Nanobody variants modelled against a HicA family toxin

The site on this target, a bacterial addiction module toxin of the HicA family, posed a mixed chemical problem: a binder had to cover exposed nonpolar groups while accommodating the long, charged side chains beside them. All structures and binding effects described here were computed, and none was measured.

Target sequence: MTFWYHIGIINFMPRKIRQLIKDLEKAGFINRGGKGSHRNLIHPKGIAITISGKLGDDAKQYQEKEVQLKIKRSKK

Starting nanobody sequence: QLQLQESGPGLVKPSETLSLTCTVSGGSVSNRDYVWSWIRQPPGKGLEWIGHIYHSGRANYNPSLENRVTISVDTSKNQFSLKLSSVTAADTAVYYCARIDLYSDSPEPFDYRGQGTLVTVSS

Folding the sequences together gives this model.
Amino acid sequence: MTFWYHIGIINFMPRKIRQLIKDLEKAGFINRGGKGSHRNLIHPKGIAITISGKLGDDAKQYQEKEVQLKIKRSKK
Amino acid sequence: QLQLQESGPGLVKPSETLSLTCTVSGGSVSNRDYVWSWIRQPPGKGLEWIGHIYHSGRANYNPSLENRVTISVDTSKNQFSLKLSSVTAADTAVYYCARIDLYSDSPEPFDYRGQGTLVTVSS
């Protein structure tokens, strides 16, 4: 069974910061101008998230988790 | 002083298209510092984001509505509009237009919001 190869490759290839930003924007978050190296995004429902890092950097696990949770909250 | 005012029919038949216009006075819809948004609140429910449009004309839509919604800007009339096709009773709500300042650090997403207009979908 070759499924674990595909799952293994996917599991070990973190997404880039730019993809997290795109996912947030698709869900309705707006990237507002901020201070320093942080991106402050706000959803029209009042949900906020800050994302740091260069667009080409690999996302950290805590960033992936926070993005997922905030998007889920924006859909409620 | 900036003001936003929703206008359009208050009653729409099922399967037809809901069409609303937001008239902006005291500011410009083409100002690159702002994003122009539509939100709604169904009776007894929370606010739902419909979509928004940037000065460039680029729009983002709520994925749950994106196949039925179009937001556009008319700079000559200083307006932005909402069209929601194939409506059902579930689309009955108070509809609001609102502005988001791209350079604000306020915890509030909107710096201005219209008073809202009730749209009822009914035979």
């Amino acid at each position: 069974m070759t499924f674990w190869y595909h799952i293994g490759i996917i599991n070990f290839m973190p997404r880039k910061i730019r993809q997290l930003i795109k996912d947030l924007e698709k869900a309705g978050f707006i990237n507002r101008g901020g201070k320093g190296s942080h991106r402050n995004l706000i959803h029209p429902k009042g949900i906020a998230i800050t994302i740091s890092g260069k667009l080409g950097d690999d996302a950290k696990q805590y960033q992936e988790k926070e993005v997922q949770l905030k998007i889920k909250r924006s859909k409620k | 002083q900036l003001q936003l005012q929703e206008s359009g029919p208050g009653l729409v038949k099922p399967s037809e298209t809901l069409s609303l216009t937001c008239t902006v006075s005291g500011g410009s819809v083409s100002n690159r510092d702002y994003v122009w948004s539509w939100i709604r609140q169904p009776p007894g429910k929370g606010l739902e984001w419909i979509g928004h449009i940037y000065h460039s004309g680029r729009a983002n839509y709520n994925p749950s509505l994106e196949n039925r919604v179009t937001i556009s800007v008319d700079t000559s009339k200083n307006q932005f509009s909402l069209k929601l096709s194939s409506v059902t009773a579930a689309d009955t709500a108070v509809y609001y237009c609102a502005r988001i300042d791209l350079y604000s650090d306020s915890p509030e997403p909107f710096d201005y919001r219209g008073q809202g207009t009730l749209v009822t979908v009914s035979s």

Numbering ran sequentially along each chain and followed no antibody scheme. In the starting model, binder Val35 (CDR1), His52 (CDR2) and Ile100 (CDR3) gathered around Ile30 on a target strand, with His52 also meeting target Gly28. Framework Trp49 lay against target Ala27, Gly28, His43 and Pro44. In CDR3, Pro109 covered target Pro44 and Gly46, Phe110 rested on the same proline, and Ser104 and Ser106 formed backbone hydrogen bonds with target Arg32. Each round changed the parent, meaning the best nanobody so far, and was judged against it.

(1) Asp101 to Ala with Ser104 to Gly, both in CDR3, gave what was predicted to be a worse binder. In the parent, Asp101 grazed target Arg32 and Ser104 was hydrogen bonded to it. The variant could not be placed reliably on the target. Glycine may have loosened the loop, but the effects of the two changes could not be separated.

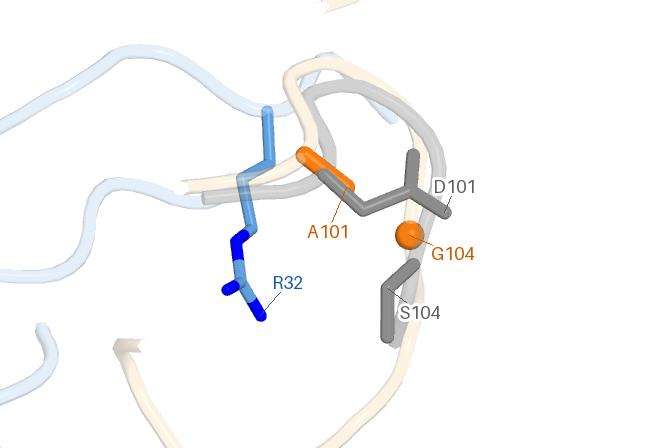
Asp101 to Ala and Ser104 to Gly near target Arg32, with old side chains in gray, new ones in orange and target residues in blue. Dashes in these pictures mark polar contacts in a single prediction; some don't hold up in repeat predictions, and the text doesn't count them.

(2) When Asp101 to Tyr was modelled, the complex was destabilized. A small acid at the edge of target Arg32 gave way to a bulky aromatic ring, and no dependable binding geometry emerged. The marginal original contact did not explain the loss.

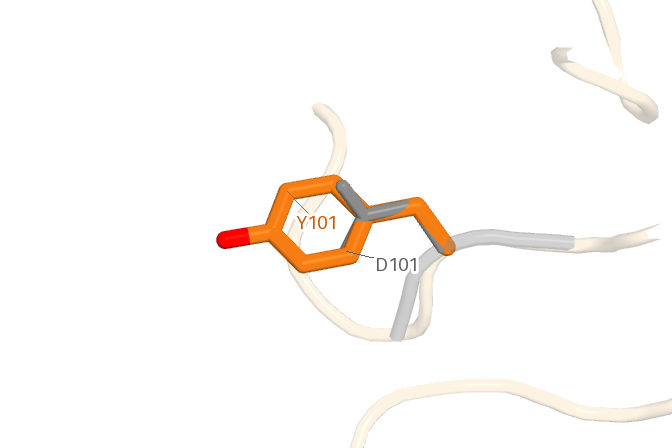
Asp101 to Tyr, with the variant laid onto the parent's pose.

(3) Ser104 to Asp with Phe110 to Ser, both in CDR3, greatly weakened the predicted interaction. The parent's residues engaged target Arg32 and Pro44 respectively, whereas the variant's placement was uncertain. Removing an aromatic ring from a proline surface was a plausible cost, although the new acid could also have contributed.

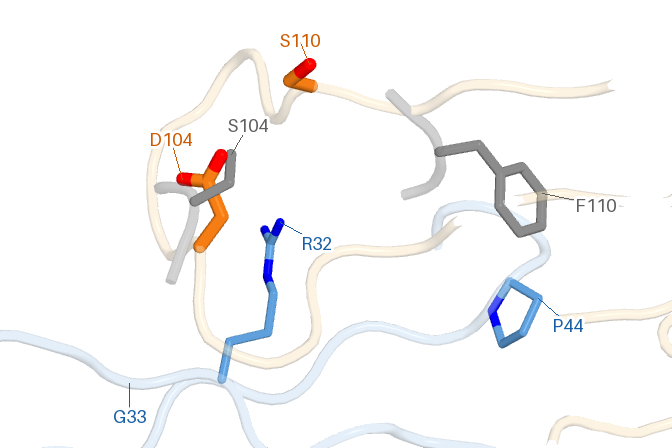
Ser104 to Asp and Phe110 to Ser laid onto the parent's pose, with target Arg32, Gly33 and Pro44.

(4) Ile100 to Leu in the binder's CDR3 weakened predicted binding. Isoleucine had rested against target Ile30, and the leucine variant yielded no trustworthy pose. The change preserved size and hydrophobicity while moving the branch point, which suggested a sensitivity to shape in this loop. The starting design remained the parent.

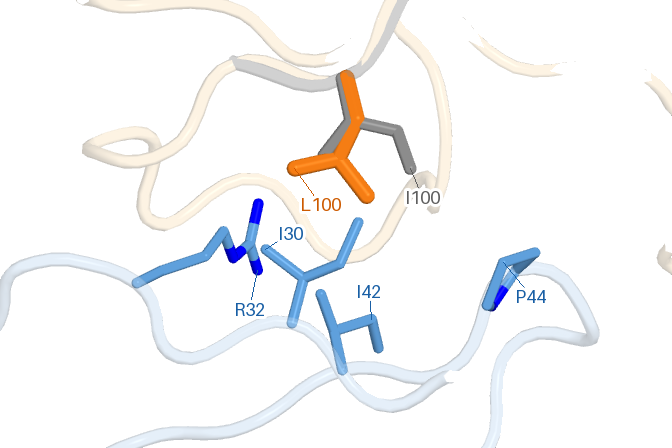
Ile100 to Leu laid onto the parent's pose, with target Ile30, Arg32, Ile42 and Pro44.

(5) Asp105 to Lys in CDR3 appeared beneficial to modelled binding. Both residues only brushed target Arg32, but binder Glu108 gained a backbone hydrogen bond with that arginine. The charge reversal may therefore have acted indirectly, by altering how the loop settled. Lys105 was carried forward.

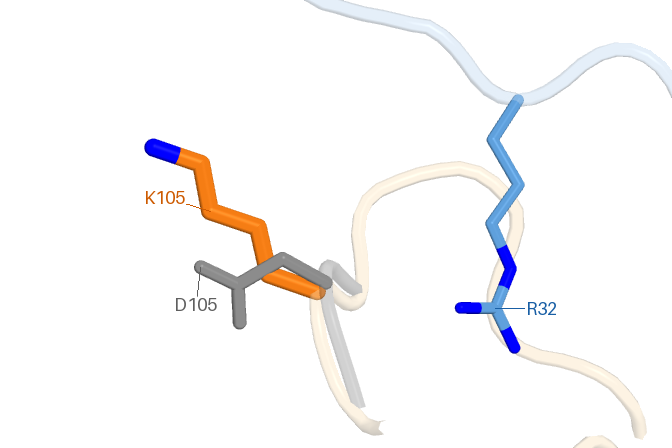
Asp105 to Lys beside target Arg32.

(6) Asp101 to Asn with Tyr103 to Arg, both in CDR3, produced a better binder by prediction. In the new parent, Asp101 had a backbone hydrogen bond with target Arg32, and Tyr103 lay on target Gly33. Afterwards Asn101 merely grazed the arginine, Arg103 had no persistent partner, and the bond from binder Glu108 was gone. These losses did not explain the gain, and neither change could be credited alone. Both were kept.

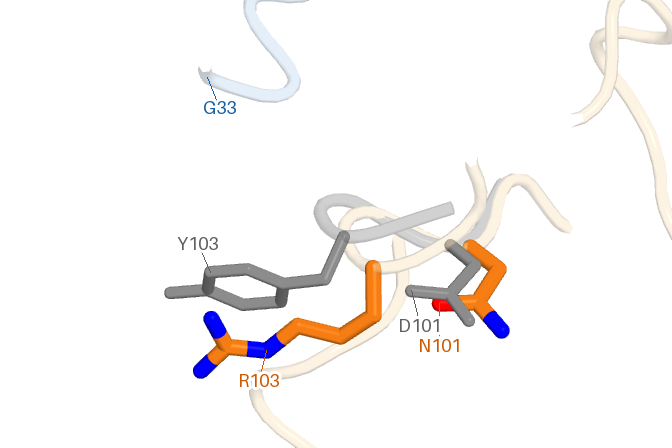
Asp101 to Asn and Tyr103 to Arg, with target Gly33.

(7) When Tyr54 to Asn in CDR2 and Ser106 to Val in CDR3 were modelled together, the complex was strongly destabilized. Position 54 lost its faint contact with target Ile30, while Val106 retained the backbone hydrogen bond with target Arg32. The missing ring or strain from the branched valine could have been responsible, but the contacts did not settle the matter.

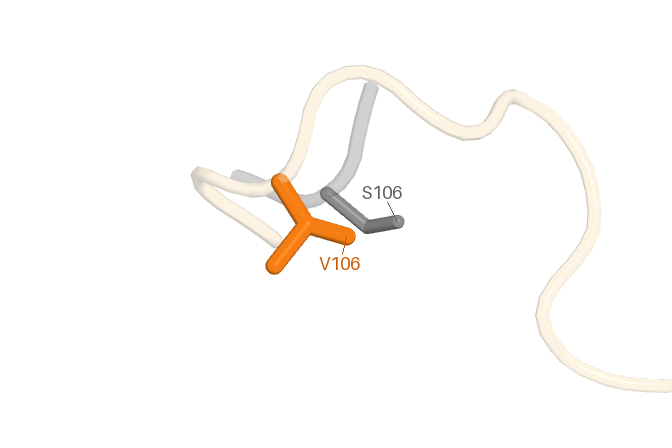
Close-up of Ser106 to Val.

(8) Ile100 to Leu, tried again on the current parent, strengthened the predicted interaction. Leucine kept the contact with target Ile30 and also lay against target Arg32, although binder Trp49 drew away from target His43. Since the same change had been unfavorable in round 4, its value apparently depended on the intervening changes in CDR3. Leu100 was carried forward.

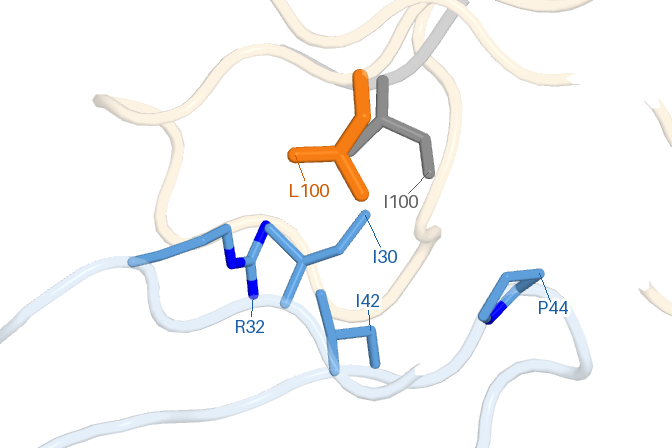
Ile100 to Leu among target Ile30, Arg32, Ile42 and Pro44.

(9) Ser106 to Trp in the binder greatly weakened computed binding. The backbone hydrogen bond with target Arg32 survived, so its presence was a poor guide to the outcome. The large indole may have been hard to accommodate in a loop shape that suited serine.

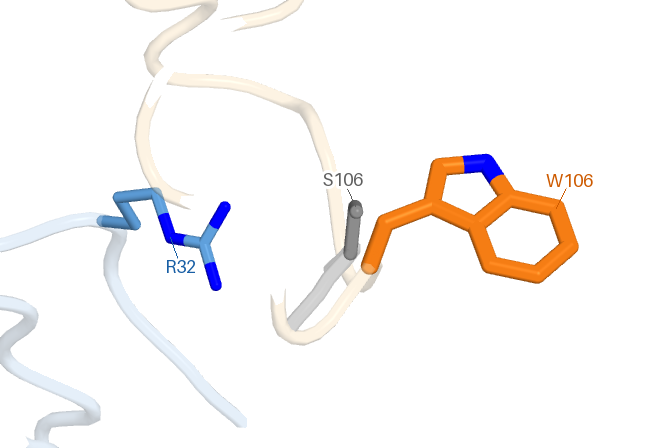
Ser106 to Trp beside target Arg32.

(10) Phe110 to Leu appeared detrimental to predicted binding. Leucine still rested on target Pro44, and binder Trp49 even regained target His43. Aromatic faces pair well with proline rings, so the smaller aliphatic side chain probably made a poorer version of the same contact.

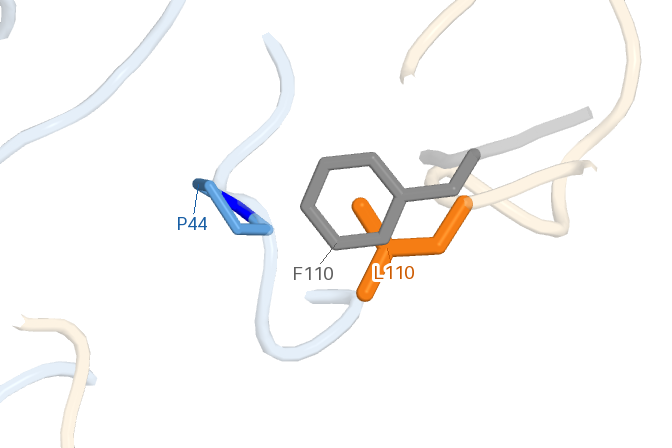
Phe110 to Leu against target Pro44.

(11) Leu100 to Gln gave what was expected to be a far worse binder. Glutamine reached target Ile30 but no longer lay against target Arg32, and the nanobody shifted. Binder Ser104 lost its hydrogen bond with that arginine, and framework Pro63 left target Lys26. A polar amide seemed ill suited to this largely nonpolar position, with consequences across the interface.

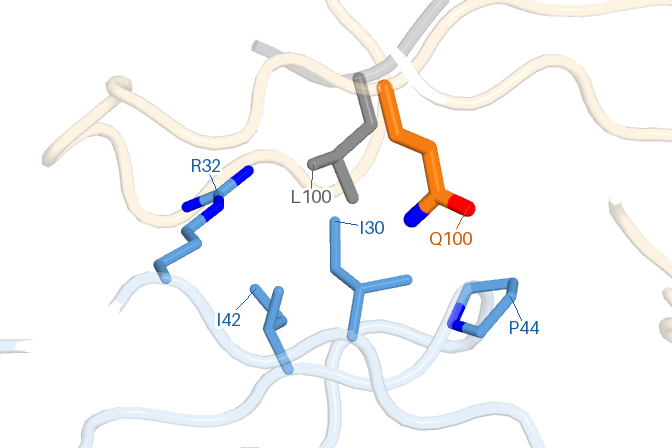
Leu100 to Gln among target Ile30, Arg32, Ile42 and Pro44.

(12) When Asn60 to Met in CDR2 was modelled, the stability of the complex was essentially unaffected. Methionine settled against Glu25 on a target helix, which asparagine had only skimmed. Added nonpolar contact with a charged residue apparently offered little, and the parent kept Asn60.

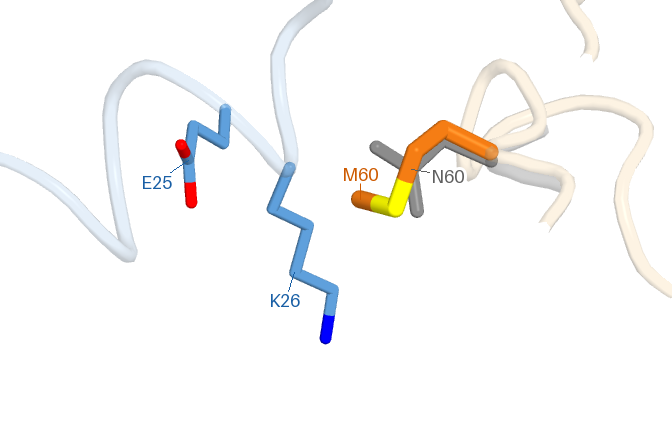
Asn60 to Met beside target Glu25 and Lys26.

(13) The effect of Leu100 to Tyr was a much weaker predicted interaction. Leucine had fitted against target Ile30 and Arg32, whereas no reliable arrangement was found with tyrosine. The rigid phenol ring was probably too large for that space.

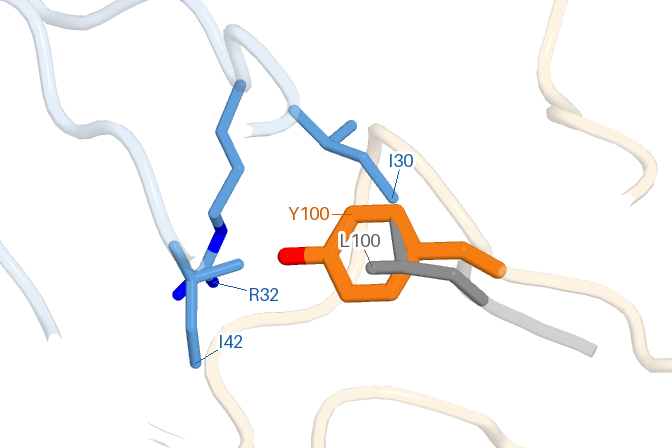
Leu100 to Tyr with target Ile30, Arg32 and Ile42.

(14) Asn101 to Tyr with Ser106 to Asp in the binder sharply weakened modelled binding. Position 101 still grazed target Arg32 and position 106 kept its backbone hydrogen bond, so the contacts left the loss unexplained. Tyrosine at 101 and a replacement of Ser106 had each been unfavorable alone, making either change a possible cause.

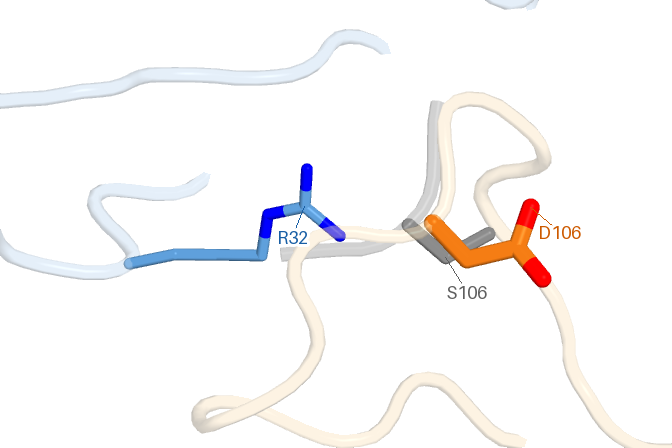
Ser106 to Asp beside target Arg32.

(15) Ser106 to Pro appeared highly detrimental to computed binding. Serine had formed a backbone hydrogen bond with target Arg32, and the variant could not be positioned with confidence. Proline restricts the backbone and lacks an amide hydrogen. Because other replacements fared badly with the bond intact, a disturbed loop shape was the more general inference.

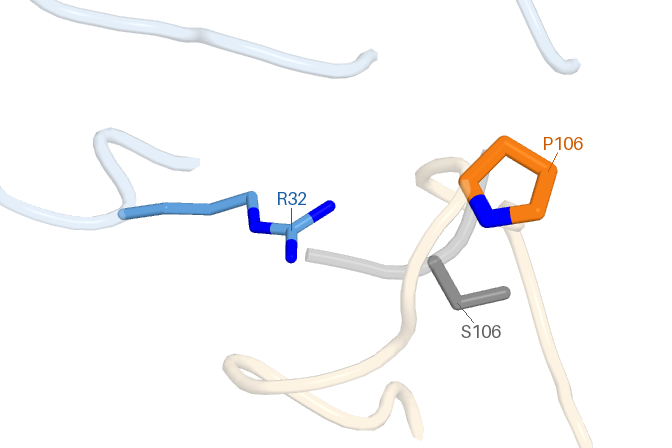
Ser106 to Pro beside target Arg32.

(16) Tyr54 to Val with Lys105 to Glu was predicted to make a far worse binder. The parent's residues lightly touched target Ile30 and Arg32 respectively, and the variant had no well-defined pose. A penalty for restoring an acid at 105 would agree with round 5, but loss of the tyrosine could also have mattered.

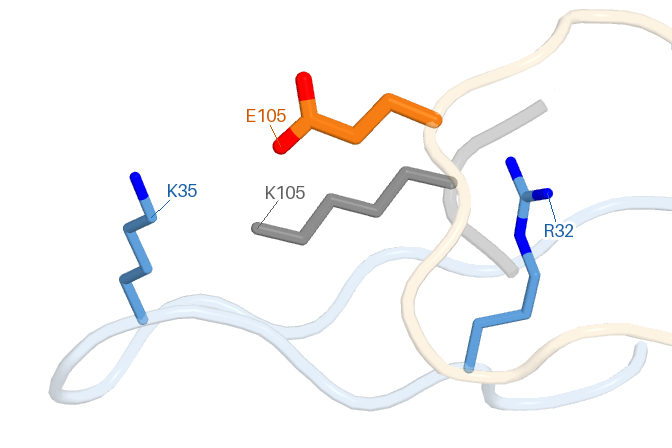
Lys105 to Glu with target Arg32 and Lys35.

The best design overall was the variant from round 8, which carried Ile100 to Leu, Asp101 to Asn, Tyr103 to Arg and Asp105 to Lys. It was predicted to bind far better than the starting design, and its interface was modelled with confidence.

Final nanobody sequence: QLQLQESGPGLVKPSETLSLTCTVSGGSVSNRDYVWSWIRQPPGKGLEWIGHIYHSGRANYNPSLENRVTISVDTSKNQFSLKLSSVTAADTAVYYCARLNLRSKSPEPFDYRGQGTLVTVSS

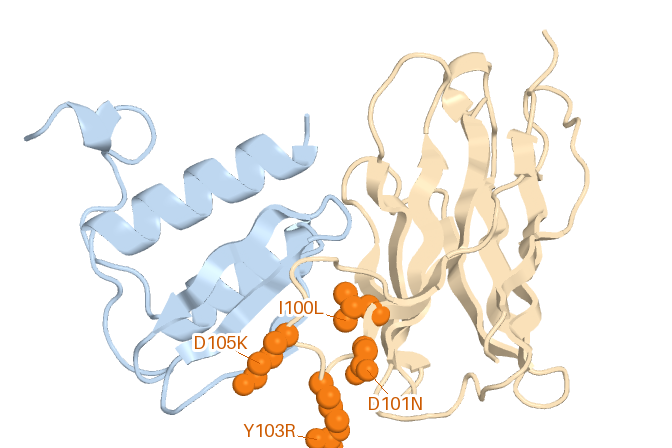
The whole final complex, with the target in pale blue, the binder in pale orange and side chains that differ from the start as orange spheres.

The predictions favored a binder that covered target Ile30 and Pro44 while holding target Arg32 through backbone hydrogen bonds involving binder Ser104 and Ser106. Binder position 100 needed a medium-sized aliphatic side chain, with leucine preferred only in the altered CDR3. Position 110 did best with an aromatic ring, and position 106 with the small serine. Binder Val35, Trp49, His52 and Pro109 completed the packing, while Pro63 rested on target Lys26 and binder Glu66 formed a salt bridge with it, although none of these was varied.

The models also favored a less acidic CDR3, with Lys105 and the pairing of Asn101 with Arg103, even though these residues made little direct contact. They disfavored glutamine or tyrosine at 100, tyrosine at 101, tryptophan or proline at 106, and loss of the ring at 110. Replacing binder Tyr54 or Ser104 and adding acids to CDR3 also accompanied weaker predicted binding, but only in paired changes, so those cautions were less certain.